# A nanobody against a DUF4440 domain-containing protein

The starting design is a nanobody (VHH) that sits across a patch of helix, loop and strand on a DUF4440 domain-containing protein from Pseudomonas oryzihabitans. All structures and effects on binding described here are computed rather than measured.

Target: MHPEQEIAQHIRELERQRYEAMVEGDCDTFRRLADPRLLYIHTNGLVDTLESYLEKLRSGYYVYHSIDHPIEHLEIDSLWAFVVGEMNCAMSVNGHAKTHHNRAAATWIHANGEWKLRSYQATPLK

Starting design: QVQLVESGGGLVQPGRSLRLSCAASGYTISKKAMAWYRQAPGKQRELVASININGITNYADSVKGRFTISRDNGKNTVYLQMNSLKPEDTAVYYCNVRNKPYWGQGTQVTVSS

Structure prediction before any mutation:
Amino acid sequence: MHPEQEIAQHIRELERQRYEAMVEGDCDTFRRLADPRLLYIHTNGLVDTLESYLEKLRSGYYVYHSIDHPIEHLEIDSLWAFVVGEMNCAMSVNGHAKTHHNRAAATWIHANGEWKLRSYQATPLK
Amino acid sequence: QVQLVESGGGLVQPGRSLRLSCAASGYTISKKAMAWYRQAPGKQRELVASININGITNYADSVKGRFTISRDNGKNTVYLQMNSLKPEDTAVYYCNVRNKPYWGQGTQVTVSS
């Protein structure tokens, strides 16, 4: 298998695992997949750090009920991967039901022998 | 080998209650997301209730206020308390480890007068 194809396959699996962790409320798995410097940019412009995001996930401030996340574009380098797709979800924010239909961009970096989520940004679709 | 065994189904009149159980073996559910699904004849399987790793629950709109998902980690078992049952609740009910291919055999619930 070509090395780029192996990296691409791995990134697709990491994306799946990250979204599954969000739906499950699995803070331990999400932490393992993320770089400590993560900036998570929400559609309203709010920026969570890794720790503030995890506290909201752990406490039930963010609760994801379902996430559909097809990948549309995947750019691979030896040190980074850039993922663009959709993130369509049903969730609750602070107990209030929300439905989102978003374009999502995620950057994974290769650091210390591992791939970690470095940044995430969502932009609303109509 | 992972095994999920649903029980507690049956034939009941509208307005009555049933409690479904899902006993797990070969897999510890205490820190897992669990769900109940149902499938009526000729329909697709639909999510009824879920409980995430942190104990936070979610319900389909059609069952909110009537059904309650819970778990007993000491018994490695998930429950679905079904109150105020309606004929449209008639289905085979399945439990599932969320995002995993582990399904039980299902238990039939029939609500008719």

Numbering is sequential along each chain, not by an antibody scheme. The binder's Ala33 (CDR1) rests on the target's helical Glu24. CDR2 stretches from the target's Glu24–Asp26 to Arg58, Gly60, Val63 and His65, while CDR3 reaches Glu20, Glu24 and the His65 backbone. Each mutant is compared with the parent sequence, the best design up to that point.

## p.Asn58Thr

For binding, p.Asn58Thr is predicted to be neutral, and the parent sequence stays. In CDR2, Asn58 both hydrogen-bonds to and lies against the target's His65. Threonine gives up the bond but keeps the packing, which apparently suffices.

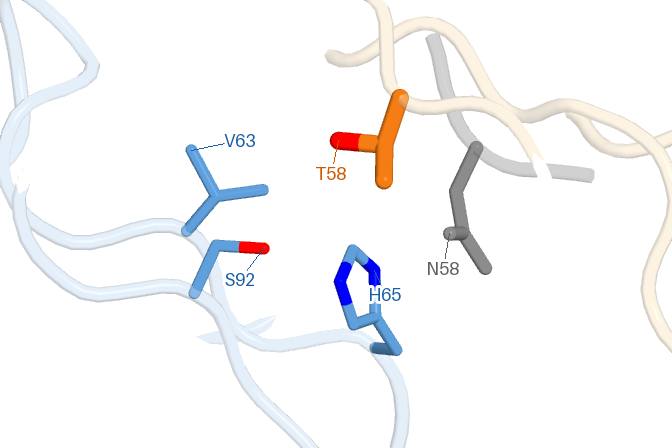
p.Asn58Thr beside target Val63, His65 and Ser92, with the old side chain gray, the new one orange and target residues blue. In every panel, a dashed line is a polar contact in that particular model; the text goes by what most predictions agree on, which may be fewer bonds.

## p.Ile53Arg

When p.Ile53Arg is introduced, predicted binding declines sharply. Ile53, in CDR2, makes a backbone-to-backbone hydrogen bond with the target's Glu24 and leans on Glu24 and Asp26. Arginine could in principle pair with these acids, yet the mutant finds no reliable placement.

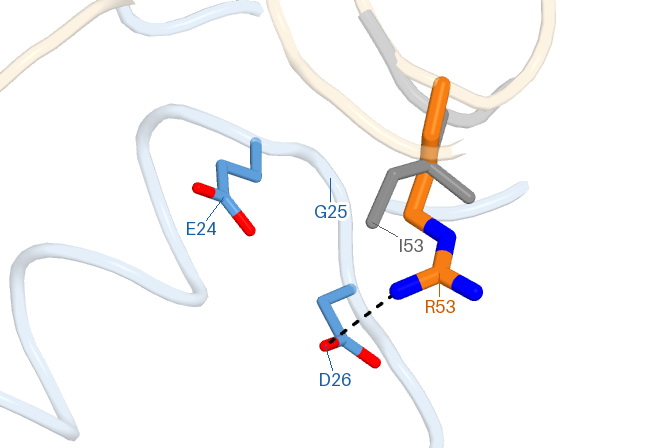
p.Ile53Arg beside target Glu24, Gly25 and Asp26.

## p.Ile56Ser

The modelled interface after p.Ile56Ser is plausibly far less stable. Ile56, in CDR2, covers the target's Gly60 and Val63. Small, polar serine probably cannot replace that hydrophobic cover, and the binder's position becomes uncertain.

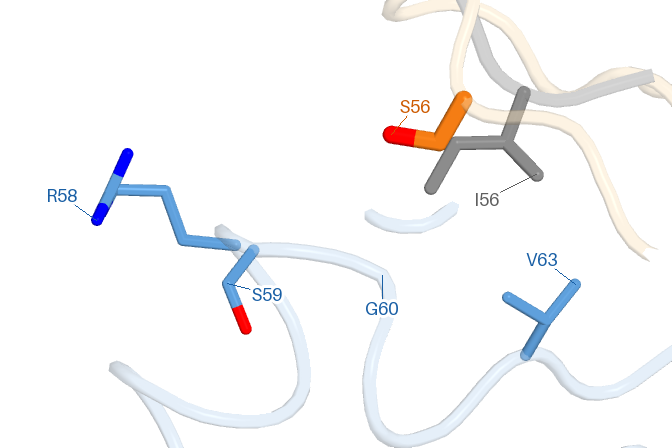
p.Ile56Ser beside target Arg58, Ser59, Gly60 and Val63.

## p.Ile53Leu

For predicted binding, p.Ile53Leu is detrimental, though less so than arginine here. Leucine is as hydrophobic as isoleucine but branches farther from the backbone. No dependable complex emerges, suggesting that the fit against the target's Glu24 and Asp26 depends on shape.

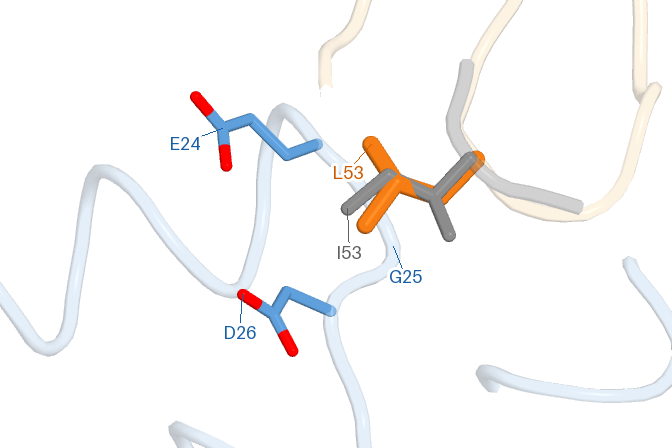
p.Ile53Leu beside target Glu24, Gly25 and Asp26.

## p.Arg98His

With p.Arg98His, predicted binding declines. Arg98, in CDR3, hydrogen-bonds to the backbone of the target's His65. Histidine's shorter, stiffer side chain may be unable to reach that partner, and the mutant has no settled orientation on the target.

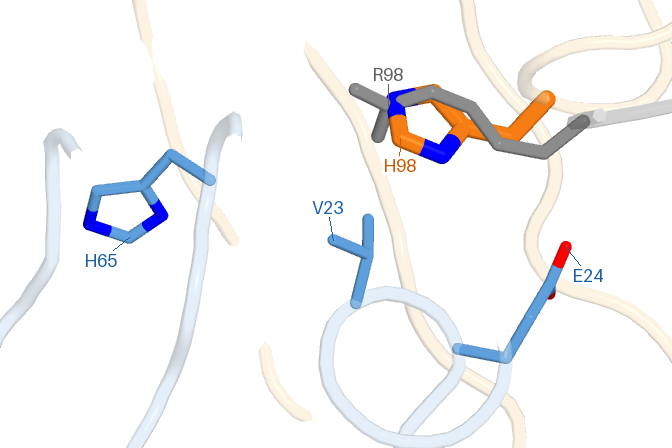
p.Arg98His beside target Val23, Glu24 and His65.

## p.Ile53Lys

After p.Ile53Lys, the computed interface is plausibly much less stable, with no trustworthy arrangement of the chains. As with arginine, a flexible, positive side chain seems a poor substitute for isoleucine's compact packing on the target's Glu24 and Asp26.

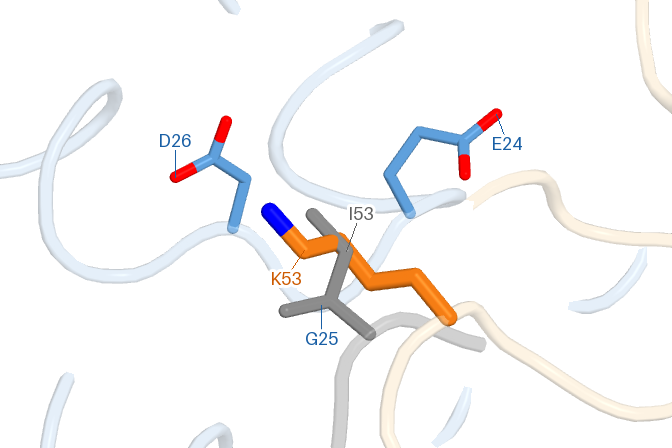
p.Ile53Lys beside target Glu24, Gly25 and Asp26.

## p.Asn52Thr

As far as binding goes, p.Asn52Thr is predicted to be strongly detrimental. Asn52, in CDR2, rests against the target's Glu24, and the threonine mutant cannot be placed convincingly. Branching near the backbone may disturb the loop that presents Ile53.

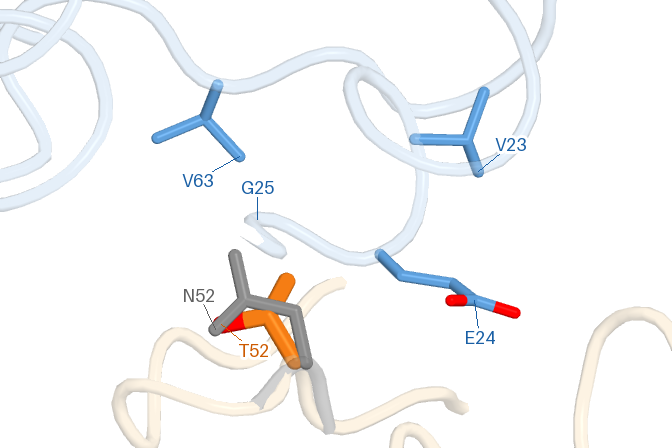
p.Asn52Thr laid onto the earlier design's pose, beside target Val23, Glu24, Gly25 and Val63.

## p.Asn99Asp

When p.Asn99Asp enters the parent sequence, predicted binding declines. Asn99, in CDR3, lies against the target's Glu20 and hydrogen-bonds to Glu24. Aspartate removes the side-chain donor and brings negative charge near both acids, which probably explains why no clear binding mode remains.

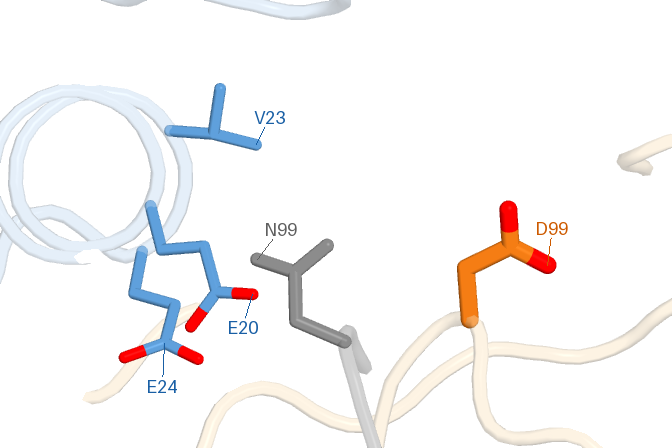
p.Asn99Asp laid onto the earlier design's pose, beside target Glu20, Val23 and Glu24.

## p.Ile53Gly

The modelled interface after p.Ile53Gly is plausibly far less stable, and its geometry is uncertain. Glycine could still make the backbone bond to the target's Glu24, but it has no side chain to pack and probably loosens the loop.

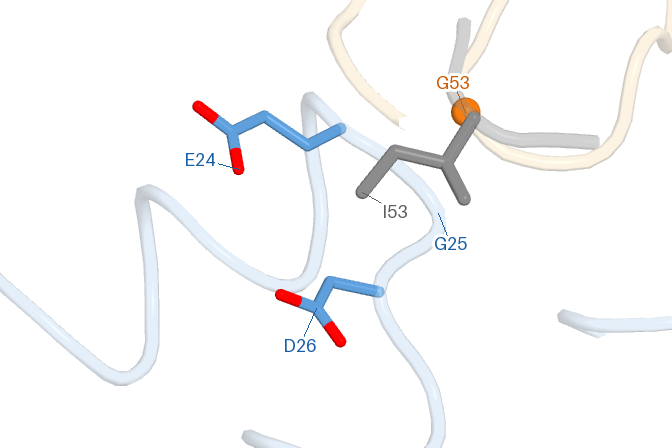
p.Ile53Gly beside target Glu24, Gly25 and Asp26.

## p.Arg98Gln

For predicted binding, p.Arg98Gln is beneficial, and this mutant becomes the parent sequence. Glutamine keeps arginine's hydrogen bond to the target's His65 backbone and adds packing on Val23 and His65. Its flexible amide may fit where histidine's ring could not.

The rest of the interface shifts too. The binder's Lys32 gains a salt bridge to the target's Glu20, and Asn99 settles against target Val23 and Ser66. Meanwhile, binder Asn52, Asn54 and Ile56 lose their packing on target Glu24, Arg58 and Val63, respectively.

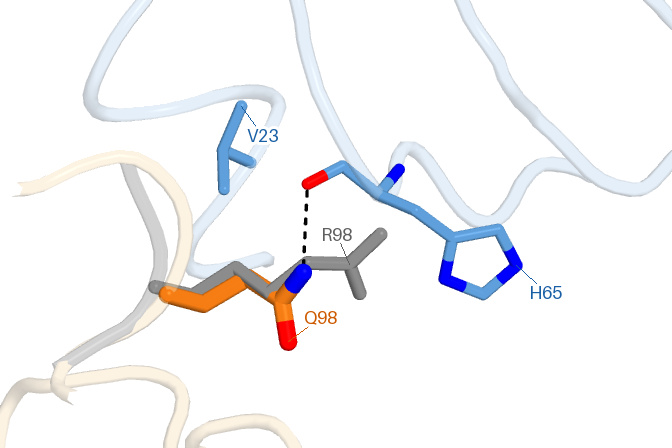
p.Arg98Gln beside target Val23 and His65, with the old binder laid onto the new pose.

## p.Ser50Ile

With p.Ser50Ile, predicted binding falls steeply. Ser50, in CDR2, only grazes the target's His65. The mutant has no credible docked position, perhaps because there is too little room here for isoleucine.

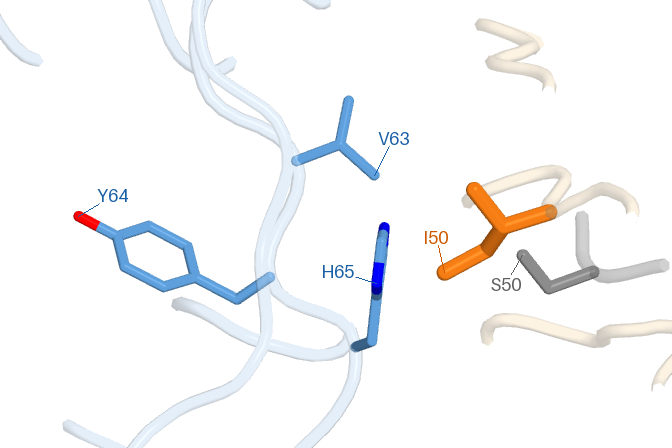
p.Ser50Ile beside target Val63, Tyr64 and His65.

## p.Lys31Arg

After p.Lys31Arg, the computed interface is plausibly more stable, and the change is carried forward. Lys31, in CDR1, brushes the target's Glu24, whereas arginine brushes both Glu24 and Asp26. Its broad, positive tip may suit this acidic edge, but such faint contacts explain little. Elsewhere, the binder's Asn58 loses its hydrogen bond to the target's His65.

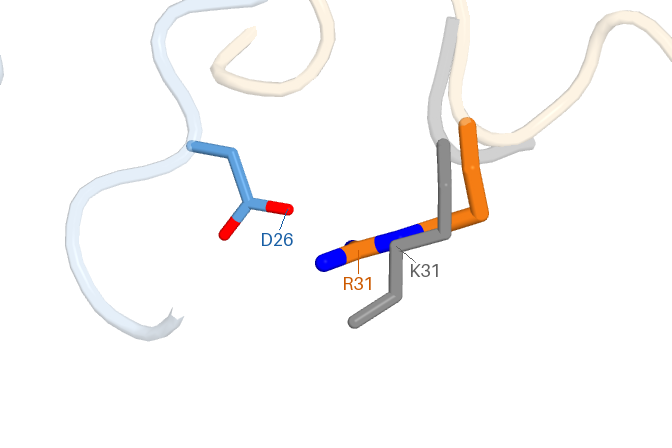
p.Lys31Arg beside target Asp26.

## p.Thr28Ser

For binding, p.Thr28Ser is predicted to be neutral, and it is not kept. Neither side chain at this CDR1 position touches the target consistently. The binder's Gln98 loses its packing on the target's Val23, at no evident cost.

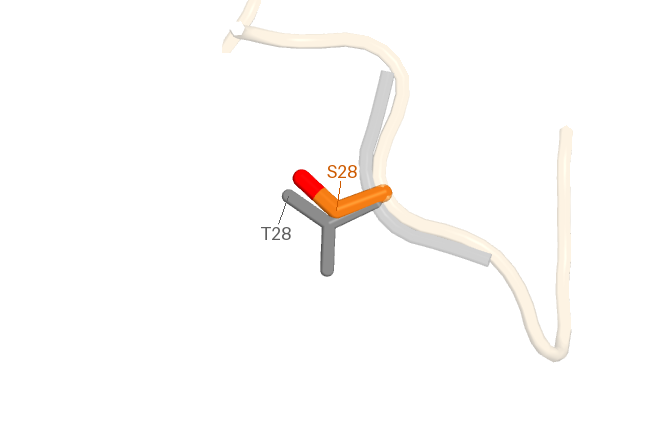
p.Thr28Ser, with no target residue close enough to draw.

## p.Asn58Thr

When p.Asn58Thr is introduced into the current parent sequence, predicted binding improves greatly, and the change is retained. Here Asn58 lies against the target's His65 and hydrogen-bonds to Ser92. Threonine drops that bond and packs on both Val63 and His65, while the binder's Asn99 gains contact with target Ile67.

Threonine's methyl group plausibly suits the nonpolar valine. The same change was neutral before Gln98 and Arg31 were present, so its value depends on the surrounding sequence.

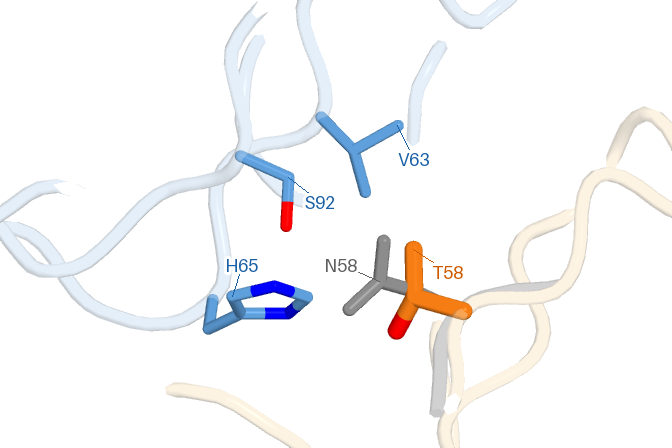
p.Asn58Thr beside target Val63, His65 and Ser92.

## p.Asn52Thr

In this background, the modelled interface after p.Asn52Thr is again plausibly far less stable, with no reliable placement. Asn52 now merely skims the target's Val23, Glu24 and Gly25. These contacts hardly explain so large a loss, and an effect on loop shape remains a possibility.

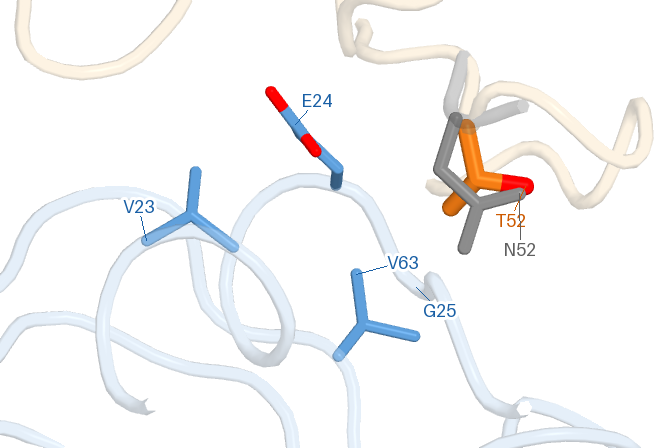
p.Asn52Thr laid onto the earlier design's pose, beside target Val23, Glu24, Gly25 and Val63.

## p.Ile56Leu

For predicted binding, p.Ile56Leu is neutral, so isoleucine stays. Both side chains rest on the target's Ser59 and Gly60. Given the earlier serine result, this position seems to need hydrophobic bulk more than an exact shape.

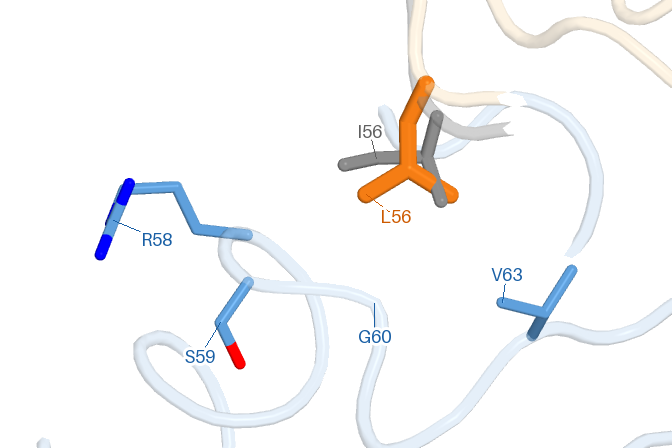
p.Ile56Leu beside target Arg58, Ser59, Gly60 and Val63.

## The resulting design

The best design combines p.Lys31Arg, p.Asn58Thr and p.Arg98Gln. Its interface is modelled with confidence, and it is predicted to bind far better than the starting design.

Final sequence: QVQLVESGGGLVQPGRSLRLSCAASGYTISRKAMAWYRQAPGKQRELVASININGITTYADSVKGRFTISRDNGKNTVYLQMNSLKPEDTAVYYCNVQNKPYWGQGTQVTVSS

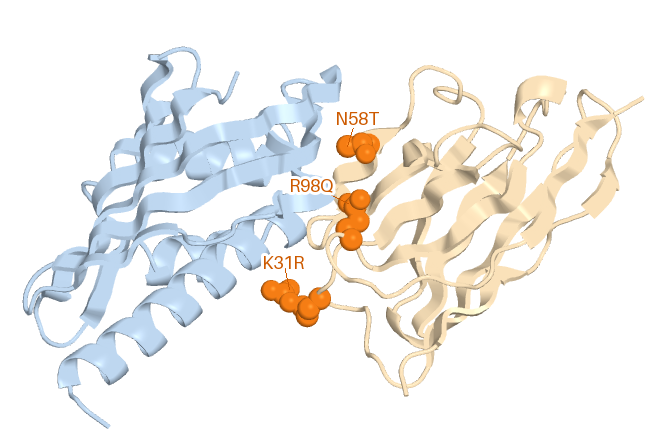
The whole final complex, with the target pale blue, the binder pale orange and side chains that differ from the start as orange spheres.

## What this target wants from a binder

Along the target's acidic stretch, the predictions favor well-placed positive charge. In the final model, binder Arg31 forms a salt bridge with Asp26, Lys32 with Glu20 and Glu24, and Lys100 with Glu20, although Lys100 also lies near the like-charged target Arg16.

In CDR2 they favor isoleucine at 53, packed along target Glu24–Asp26 beside Asn54's hydrogen bond to the Gly25 backbone. They also favor asparagine at 52, small serine at 50, and isoleucine or leucine at 56 over target Ser59 and Gly60.

Against the target's strand, they favor Gln98 bonding to His65 and, once Gln98 and Arg31 are present, Thr58 on Val63 and His65. The binder's uncharged Asn99 packs on target Val23, Ser66 and Ile67 and bonds to the Ile67 backbone.

The predictions argue against arginine, lysine, glycine or even leucine at binder position 53. They likewise disfavor isoleucine at 50, threonine at 52, serine at 56, histidine at 98 and aspartate at 99.